The target was a DUF2726 domain-containing protein from Paenibacillus, possibly just one domain of the full protein. The site was a mostly helical patch with acidic and basic side chains around a leucine, flanked by a loop, and the binder was an antibody Fv. All structures and outcomes here were predicted by computation, and none was measured.

Target sequence: MWTLLSELLNQDDKYNNLIFTTQVYLKNLLNNTAKLNDEELSYVKHNSSVDFVIYYKLNKQPLLVIEVDGFSYHENNVQQSRRDVLKNGILKKYDLPLLRLATTGSNEEEKIKNELDKVLMGG

Starting Fv: VH: EVQLQQSGVELVRAGSSVKMSCKASGYTFTDYLMNWVKQRPGQGLEWIGYNDPETGEAAYNEKFKGKTTLTVDKSSSTAYMQLRSLTSEDSAVYFCARLGPPDTGIAWDYWGQGTTLTVSS VL: DIQMTQIPSSLSASLGDRVSISCRASQDISDYLNWYQQKPDGTIKLLIYFTSNLQSGVPSRFSGSGSGTDYSLTISNLEQEDIATYFCQQTKDYPRTFGGGTKLEIK

The two are predicted to dock like this:
């Protein structure tokens, strides 16, 4: 994924003002915690993270959160499903677009480009 | 064993200020948010706000903004609540309560014993 | 603010009885509803979190149910130690709010 994002952002001029980071603490994407219920507050407080975030270079404004649902979580699918629901809900409450990808999936580059282009066009 | 030990009974005059404490033990103080609650007879329980002991930041119920200040001292694992410009309406029992972890309970799992404040005119 | 209406405000029952306490929210709270017990000495402990989950160390005669705006606490097989005031709490939205309490007495 890291290599794919690096190449993707470098190969098209419309992405030349974008950067990405990995393993970003969810709390660092939130301006405040006033929208969170107590379950979400506790989840955020205990250093939950997202896999990738794409930003504007100049103002560090987050544009797109990318989550890769890997096989590293397959041993506890019930707890992972609850954590995914919380993370999705938090990102939605704060208007942070989310693209969720499977490691066994196909067309990841196309999915990332389509979602990124949608976000850049305002919609 | 998780314990929240609150400071003792306070008897103070109207117009003054008071600062009460909640000392935490048996867990990593900075890992959990600390809530504060007011209980007056006949009015039940009111949430005052919480403090994040890691950052020192606080969030308040709007009803208590300007009346209360929530602070922490990391070195002593102690949370503080200051009430200013005291009136008889501030006479109550005040509790601290920890916001629990996400994996085992999503509630306020440990409470202090309460601090009774009596404001005299 | 989400208002929590708790019924009844007081309740008198006999040892071994089954009682229920109602808690209604002014809007959907999506199961973010806790129950607390305040003993006569003033100490407060968590009984039930997220509508129906029993806190560790709490007797199984306590149970919680409900959804949306309507929730309840049920205590079966009442014991002397259950003399207390019971509070519901919503934690979905700011500010967090509590029900007015139910004082339980044993005849």
């Amino acid at each position: 994924m890291w290599t794919l994002l690096s190449e993707l952002l470098n190969q098209d001029d419309k992405y030349n003002n974008l950067i990405f980071t990995t393993q970003v603490y969810l709390k660092n994407l939130l301006n405040n915690t006033a929208k969170l219920n107590d379950e979400e507050l506790s989840y955020v407080k205990h250093n939950s993270s997202v896999d990738f975030v794409i930003y504007y270079k100049l103002n560090k404004q987050p544009l797109l959160v990318i989550e890769v649902d890997g096989f590293s979580y397959h041993e506890n699918n019930v707890q992972q499903s609850r954590r995914d629901v919380l993370k999705n809900g938090i990102l939605k409450k704060y208007d942070l677009p989310l693209l969720r990808l499977a490691t066994t999936g196909s067309n990841e580059e196309e999915k990332i480009k389509n979602e990124l282009d949608k976000v850049l066009m305002g919609g | 064993e998780v314990q929240l030990q609150q400071s003792g009974v306070e008897l103070v005059r109207a117009g003054s200020s008071v600062k009460m404490s909640c000392k935490a033990s048996g867990y990593t103080f900075t890992d959990y948010l600390m809530n504060w609650v007011k209980q007056r007879p006949g009015q039940g329980l009111e949430w005052i706000g919480y403090n994040d002991p890691e950052t020192g930041e606080a969030a308040y119920n709007e009803k208590f903004k300007g009346k209360t200040t929530l602070t922490v001292d990391k070195s002593s694992s102690t949370a503080y609540m200051q009430l200013r410009s005291l009136t008889s309406e501030d006479s109550a029992v005040y509790f601290c309560a920890r916001l629990g972890p996400p994996d085992t309970g999503i509630a306020w799992d440990y409470w202090g014993q309460g601090t009774t404040l009596t404001v005299s005119s | 603010d989400i208002q929590m209406t708790q019924i009844p405000s007081s309740l008198s029952a006999s040892l071994g009885d089954r009682v229920s306490i109602s808690c209604r929210a002014s809007q959907d709270i999506s199961d973010y509803l806790n129950w607390y017990q305040q003993k006569p000495d003033g100490t407060i402990k968590l009984l039930i979190y997220f509508t129906s989950n029993l806190q560790s160390g709490v007797p199984s005669r306590f149970s919680g149910s409900g959804s949306g705006t309507d929730y309840s606490l049920t205590i079966s097989n009442l014991e002397q130690e259950d003399i207390a005031t019971y509070f519901c709490q919503q934690t979905k939205d700011y500010p967090r709010t509590f029900g007015g309490g139910t004082k339980l007495e044993i005849k």

Binder residues carry H: or L: for the heavy or light chain, while target residues have no prefix. Numbering runs sequentially along each chain and follows no antibody scheme.

The site centred on helical residues D38, E39, L41, S42, Y43, K45 and H46, with R82 nearby and T33, L36 and N37 in the loop. Initially, CDR-H1 and CDR-H2 faced L41, K45 and H46, CDR-H3 lay along the helix, and the light chain met the end around D38. The starting Fv served as the first lead.

## Trial 1: H:Y50K, H:D52M, H:G100F

Combining H:Y50K, H:D52M and H:G100F made the modelled interaction much weaker. H:Y50 had hydrogen-bonded to T33 and rested against L41, H:D52 had formed a salt bridge with K45, and the H:G100 backbone had bonded to S42. The variant could not be placed reliably. Removing an acid and adding a lysine near K45 may have been unfavorable, as may bulk in place of glycine, but the effects could not be separated.

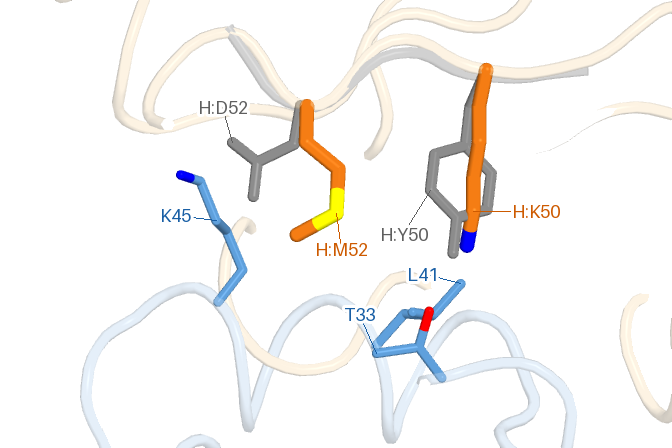
H:Y50K and H:D52M laid onto the earlier pose near T33, L41 and K45, with old side chains gray, new ones orange and target residues blue. Dashes in these pictures mark polar contacts in a single prediction; only those that persist from model to model count as bonds in the text.

## Trial 2: H:Y50M, L:T91R, L:R96L

With H:Y50M, L:T91R and L:R96L, the modelled interaction again weakened sharply. In CDR-L3, L:T91 had made a backbone hydrogen bond with D38, while L:R96 had paired with the D38 carboxylate and bonded to the L36 backbone. Leucine can do neither of that arginine's jobs, and methionine lacks the H:Y50 hydroxyl. No dependable pose emerged to show which change mattered.

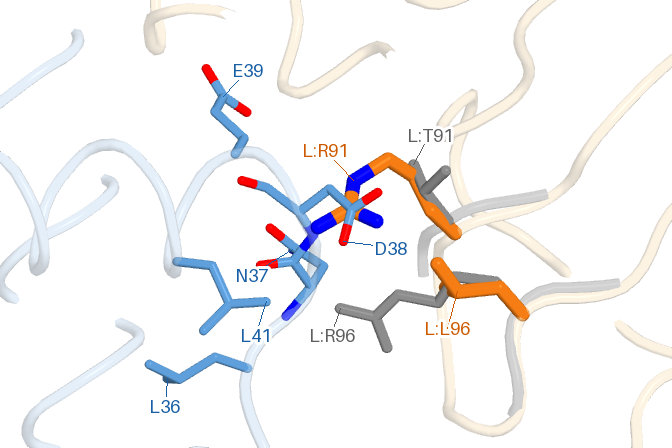
L:R96L and L:T91R overlaid on the earlier pose beside L36, N37 and D38.

## Trial 3: L:Y94Q

L:Y94Q strengthened the modelled interaction. This CDR-L3 position lay against A34 both before and after, so the contacts did not explain the gain. A flexible, polar glutamine may simply suit the loop edge better than an aromatic ring. The variant became the current lead.

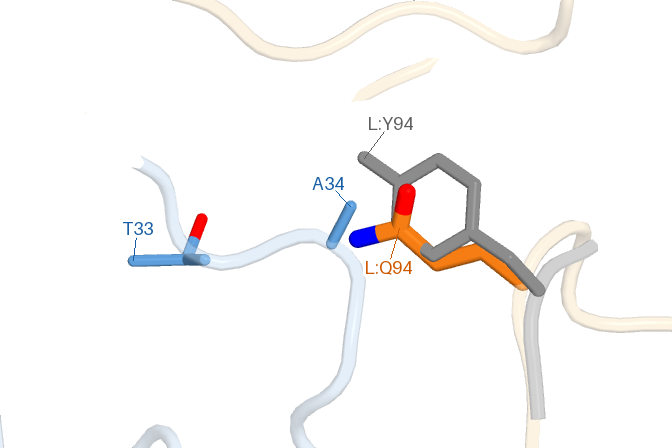
L:Y94Q next to T33 and A34.

## Trial 4: H:Y50M, H:P102T, L:R96M

The set H:Y50M, H:P102T and L:R96M gave a far weaker modelled interaction than the current lead. H:P102 had nestled against S42, Y43 and H46, and the new side chains had no trustworthy pose to inspect. Threonine may have loosened CDR-H3, while the methionines gave up the H:Y50 hydroxyl and the charge that had paired L:R96 with D38.

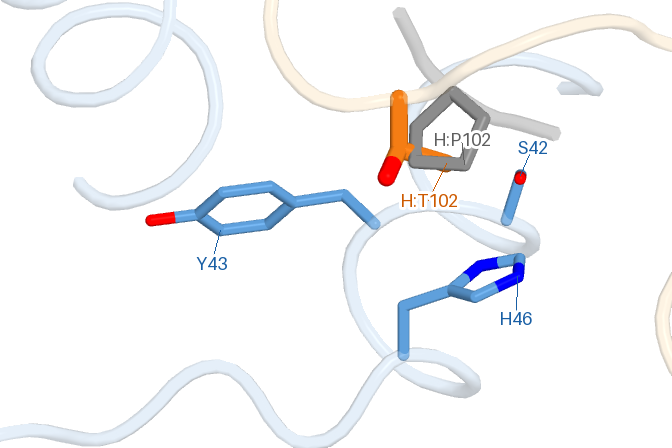
H:P102T with S42, Y43 and H46.

## Trial 5: H:Y32R, H:G100S, L:T91K

Introducing H:Y32R, H:G100S and L:T91K weakened the modelled interaction greatly. H:Y32 had leaned on H46, and the other positions had bonded to S42 and D38 through their backbones. A lysine near D38 looks attractive on paper, but larger side chains can disturb such close backbone approaches. That remained conjecture, since the variant's placement was uncertain.

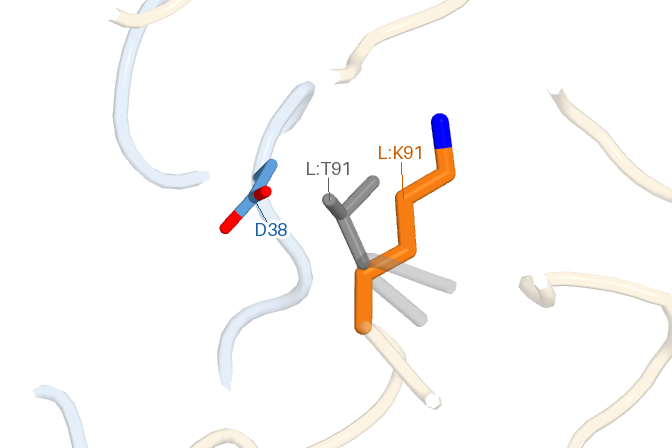
L:T91K beside D38.

## Trial 6: H:D31T, H:E57R, H:W108Y

Together, H:D31T, H:E57R and H:W108Y made the modelled interaction stronger. H:T31 sat against H46, where the aspartate had offered a backbone hydrogen bond. H:R57 grazed T33, L36 and L41, whereas the glutamate had made no steady contact. H:Y108 dropped the tryptophan's hydrogen bond to D38 and no longer touched the target consistently.

The pose also shifted. H:L33 and H:Y50 gained contact with D38, and H:D52 with L41, while H:Y50 left T33 and L41 and H:E54 lost a salt bridge to K27. This reseating may explain the gain, but no single mutation could be credited. All three joined L:Y94Q in the current lead.

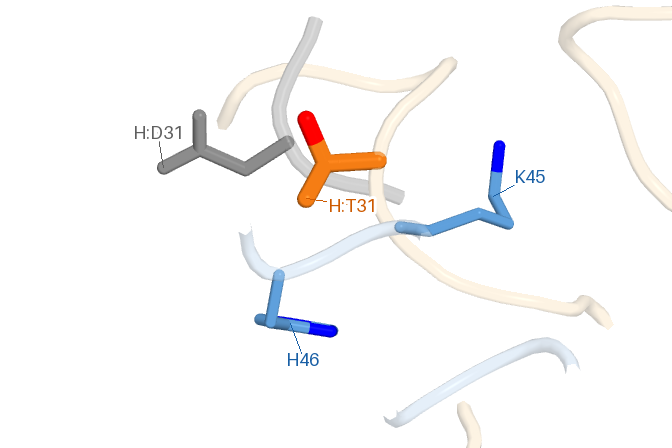
H:D31T alongside K45 and H46.

## Trial 7: H:D52E, H:E54V, H:P101K

The modelled interaction became much weaker with H:D52E, H:E54V and H:P101K. Both CDR-H2 acids had formed salt bridges with K45, while H:P101 had only brushed H46. No reliable pose was found. Lengthening one acid and removing the other plausibly spoiled the pairing with K45, although replacing a CDR-H3 proline could also have contributed.

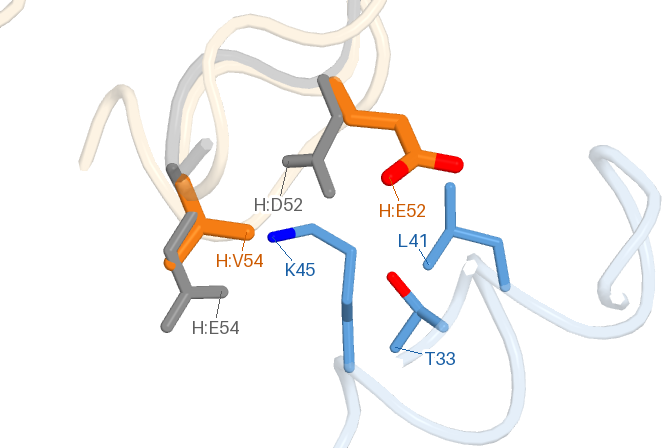
H:D52E and H:E54V placed on the earlier pose near T33, L41 and K45.

## Trial 8: H:L33N

H:L33N alone left the modelled interaction far weaker. The CDR-H1 leucine had fitted against D38, L41 and K45, and asparagine traded this for a hydrogen bond to K45. H:E54 lost its salt bridge and H:D52 its snug fit with that lysine, while a new salt bridge from L:D31 to R82 did not compensate. Nonpolar packing here seemed worth more than the added polar contacts.

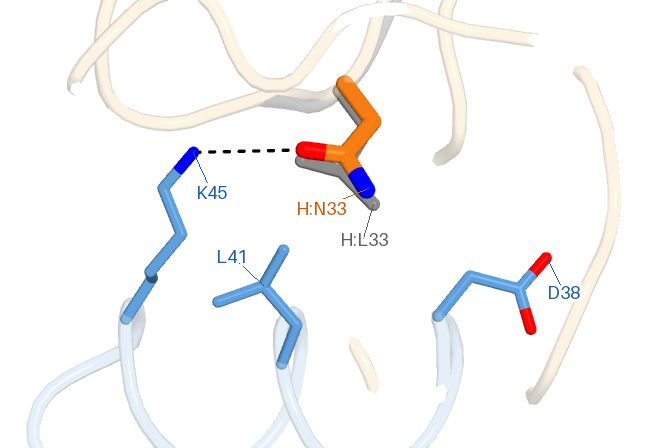
H:L33N among D38, L41 and K45.

## Trial 9: H:Y50L

After H:Y50L, the modelled interaction was weaker. Leucine still touched D38, as tyrosine had, but H:I106 lost its contact with that residue. The larger ring may have helped hold the surrounding side chains in place.

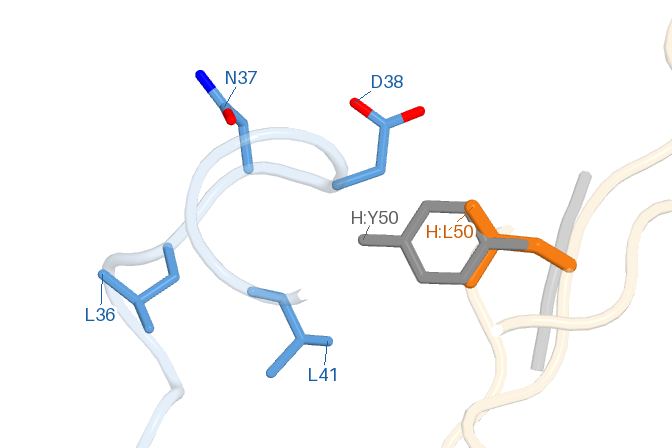
H:Y50L near L36, N37, D38 and L41.

## Trial 10: H:P102N

H:P102N also weakened the modelled interaction. Proline had rested against Y43 and H46, whereas asparagine found no lasting partner, and H:I106 again came away from D38. The proline ring probably supplied both a compact nonpolar surface and stiffness in CDR-H3.

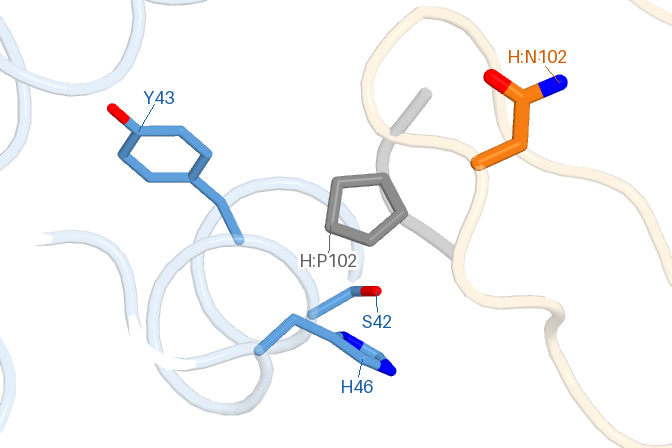
H:P102N facing S42, Y43 and H46.

## Trial 11: H:L33V

The conservative swap H:L33V produced a weaker modelled interaction. Valine kept L41 and K45 but no longer reached D38. The pose shifted and recovered some starting contacts, including H:Y50 with T33 and L41, while H:Y50 and H:I106 both left D38. The setback was smaller than with asparagine, suggesting that nonpolar character helped but leucine's length mattered too.

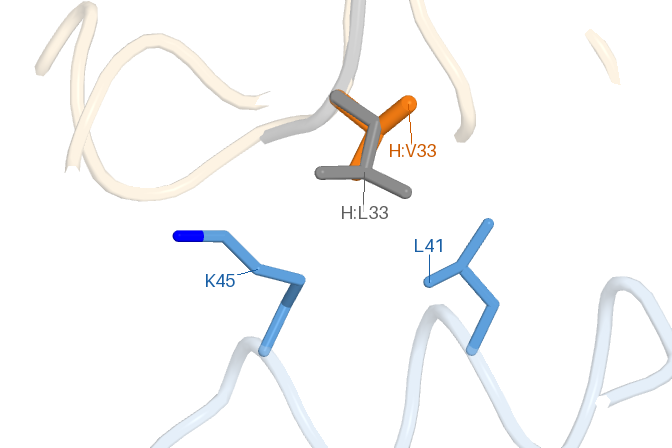
H:L33V by L41 and K45, with the old binder laid onto the new pose.

## Trial 12: H:L33K

H:L33K made the modelled interaction much weaker. No convincing pose replaced leucine's fit against D38, L41 and K45. Lysine has the reach, but it would probably bring a positive charge beside L41 and K45, a cost that nearby D38 apparently could not offset.

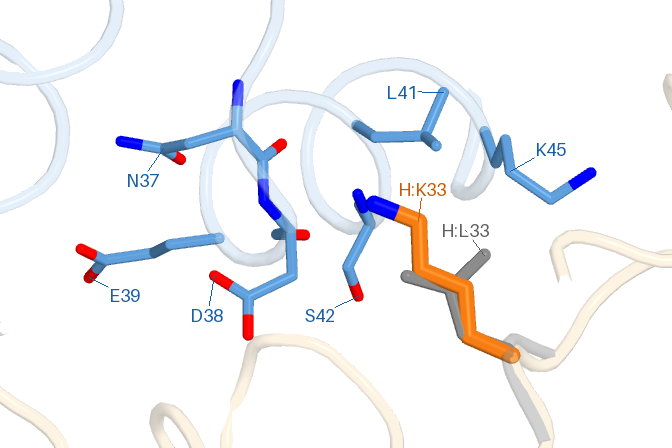
H:L33K overlaid on the earlier pose near D38, L41 and K45.

## Trial 13: H:L99Y

With H:L99Y, the modelled interaction weakened. Leucine had only skimmed D38 and S42, and tyrosine pressed more fully against both. L:Y32 also gained contact with R82 and L:F50 with V78, but H:I106 lost D38. The extra bulk may have displaced a better arrangement, and more contact did not mean a better design.

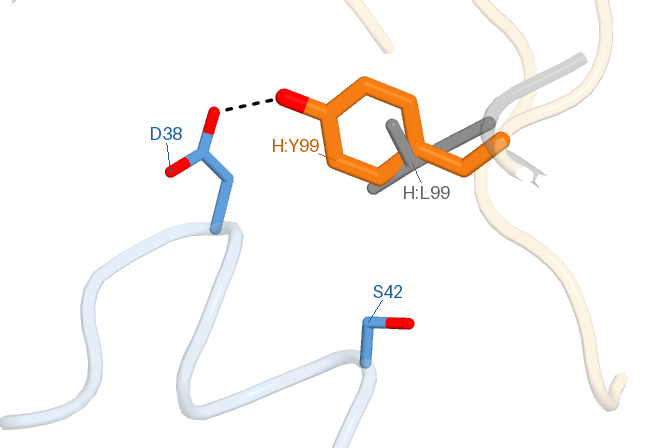
H:L99Y against D38 and S42.

## Trial 14: H:L99H, H:P102L, L:F50L

Making H:L99H, H:P102L and L:F50L together led to a far weaker modelled interaction. Histidine went beyond leucine's light touch, hydrogen-bonding to S42 and the D38 backbone. H:L102 contacted S42 and Y43 instead of Y43 and H46, and L:L50 lost the phenylalanine's contact with R82. As the pose moved, H:T31 left H46, and H:L33 and H:Y50 left D38. These losses seemingly outweighed the new bonds, though no one mutation could be blamed.

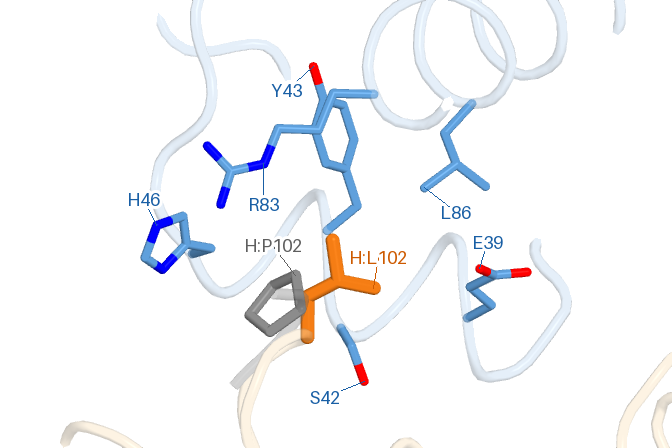
H:P102L near S42, Y43 and H46.

## Trial 15: H:Y32R, H:E54Y, L:R96Y

H:Y32R, H:E54Y and L:R96Y weakened the modelled interaction severely. They replaced the ring beside H46, an acid paired with K45 and the arginine paired with D38. The variant's position was too uncertain to read, but losing charge partners at both ends of the helix was a plausible cause.

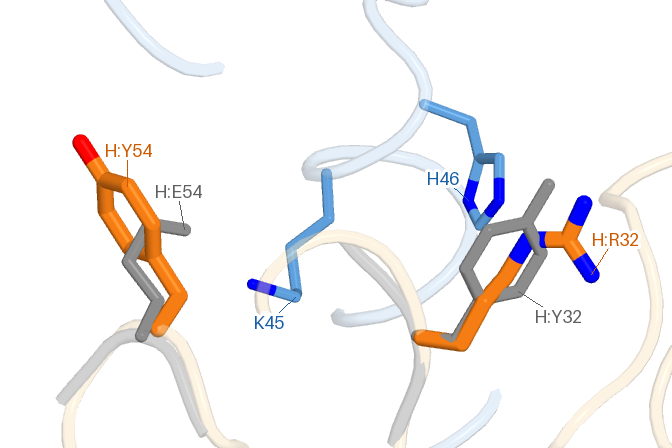
H:E54Y and H:Y32R laid onto the earlier pose beside K45 and H46.

## The final design

The best design came from trial 6 and carried L:Y94Q, H:D31T, H:E57R and H:W108Y. Its modelled interaction was much stronger than the starting Fv's, with moderate confidence in the interface. In this pose, L:Q94 hydrogen-bonded to D38.

Final Fv: VH: EVQLQQSGVELVRAGSSVKMSCKASGYTFTTYLMNWVKQRPGQGLEWIGYNDPETGRAAYNEKFKGKTTLTVDKSSSTAYMQLRSLTSEDSAVYFCARLGPPDTGIAYDYWGQGTTLTVSS VL: DIQMTQIPSSLSASLGDRVSISCRASQDISDYLNWYQQKPDGTIKLLIYFTSNLQSGVPSRFSGSGSGTDYSLTISNLEQEDIATYFCQQTKDQPRTFGGGTKLEIK

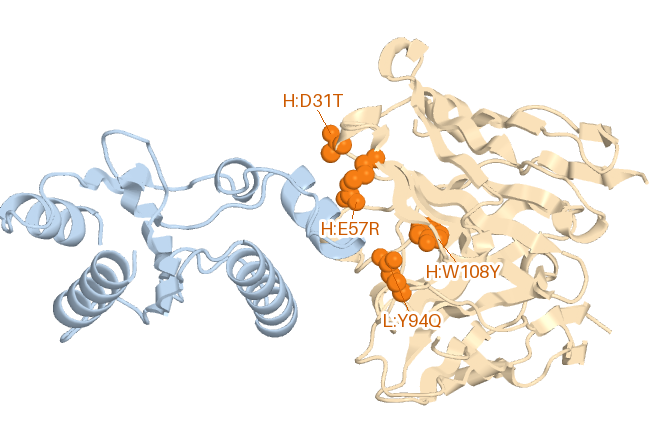
The final complex, with the target pale blue, the binder pale orange and side chains that differ from the start as orange spheres.

## What this target wants

The predictions favored nonpolar packing along the helix with complementary charges at either end. The clearest preferences were leucine at H:33, spanning D38, L41 and K45, tyrosine at H:50 beside D38, proline at H:102 against Y43 and H46, and glutamine over tyrosine at L:94.

The favored design also kept the acids H:D52 and H:E54 at K45, the basic L:R96 at D38, and the aromatic H:Y32 and L:F50 at H46 and R82. These positions were only changed in combinations, so their individual importance was less certain.

The predictions argued against polar, charged or shorter residues at H:33, a bulky ring at H:99, and changes that pulled H:I106 away from D38, a loss shared by several weaker variants. Extra hydrogen bonds did not pay when they came at the expense of the existing fit.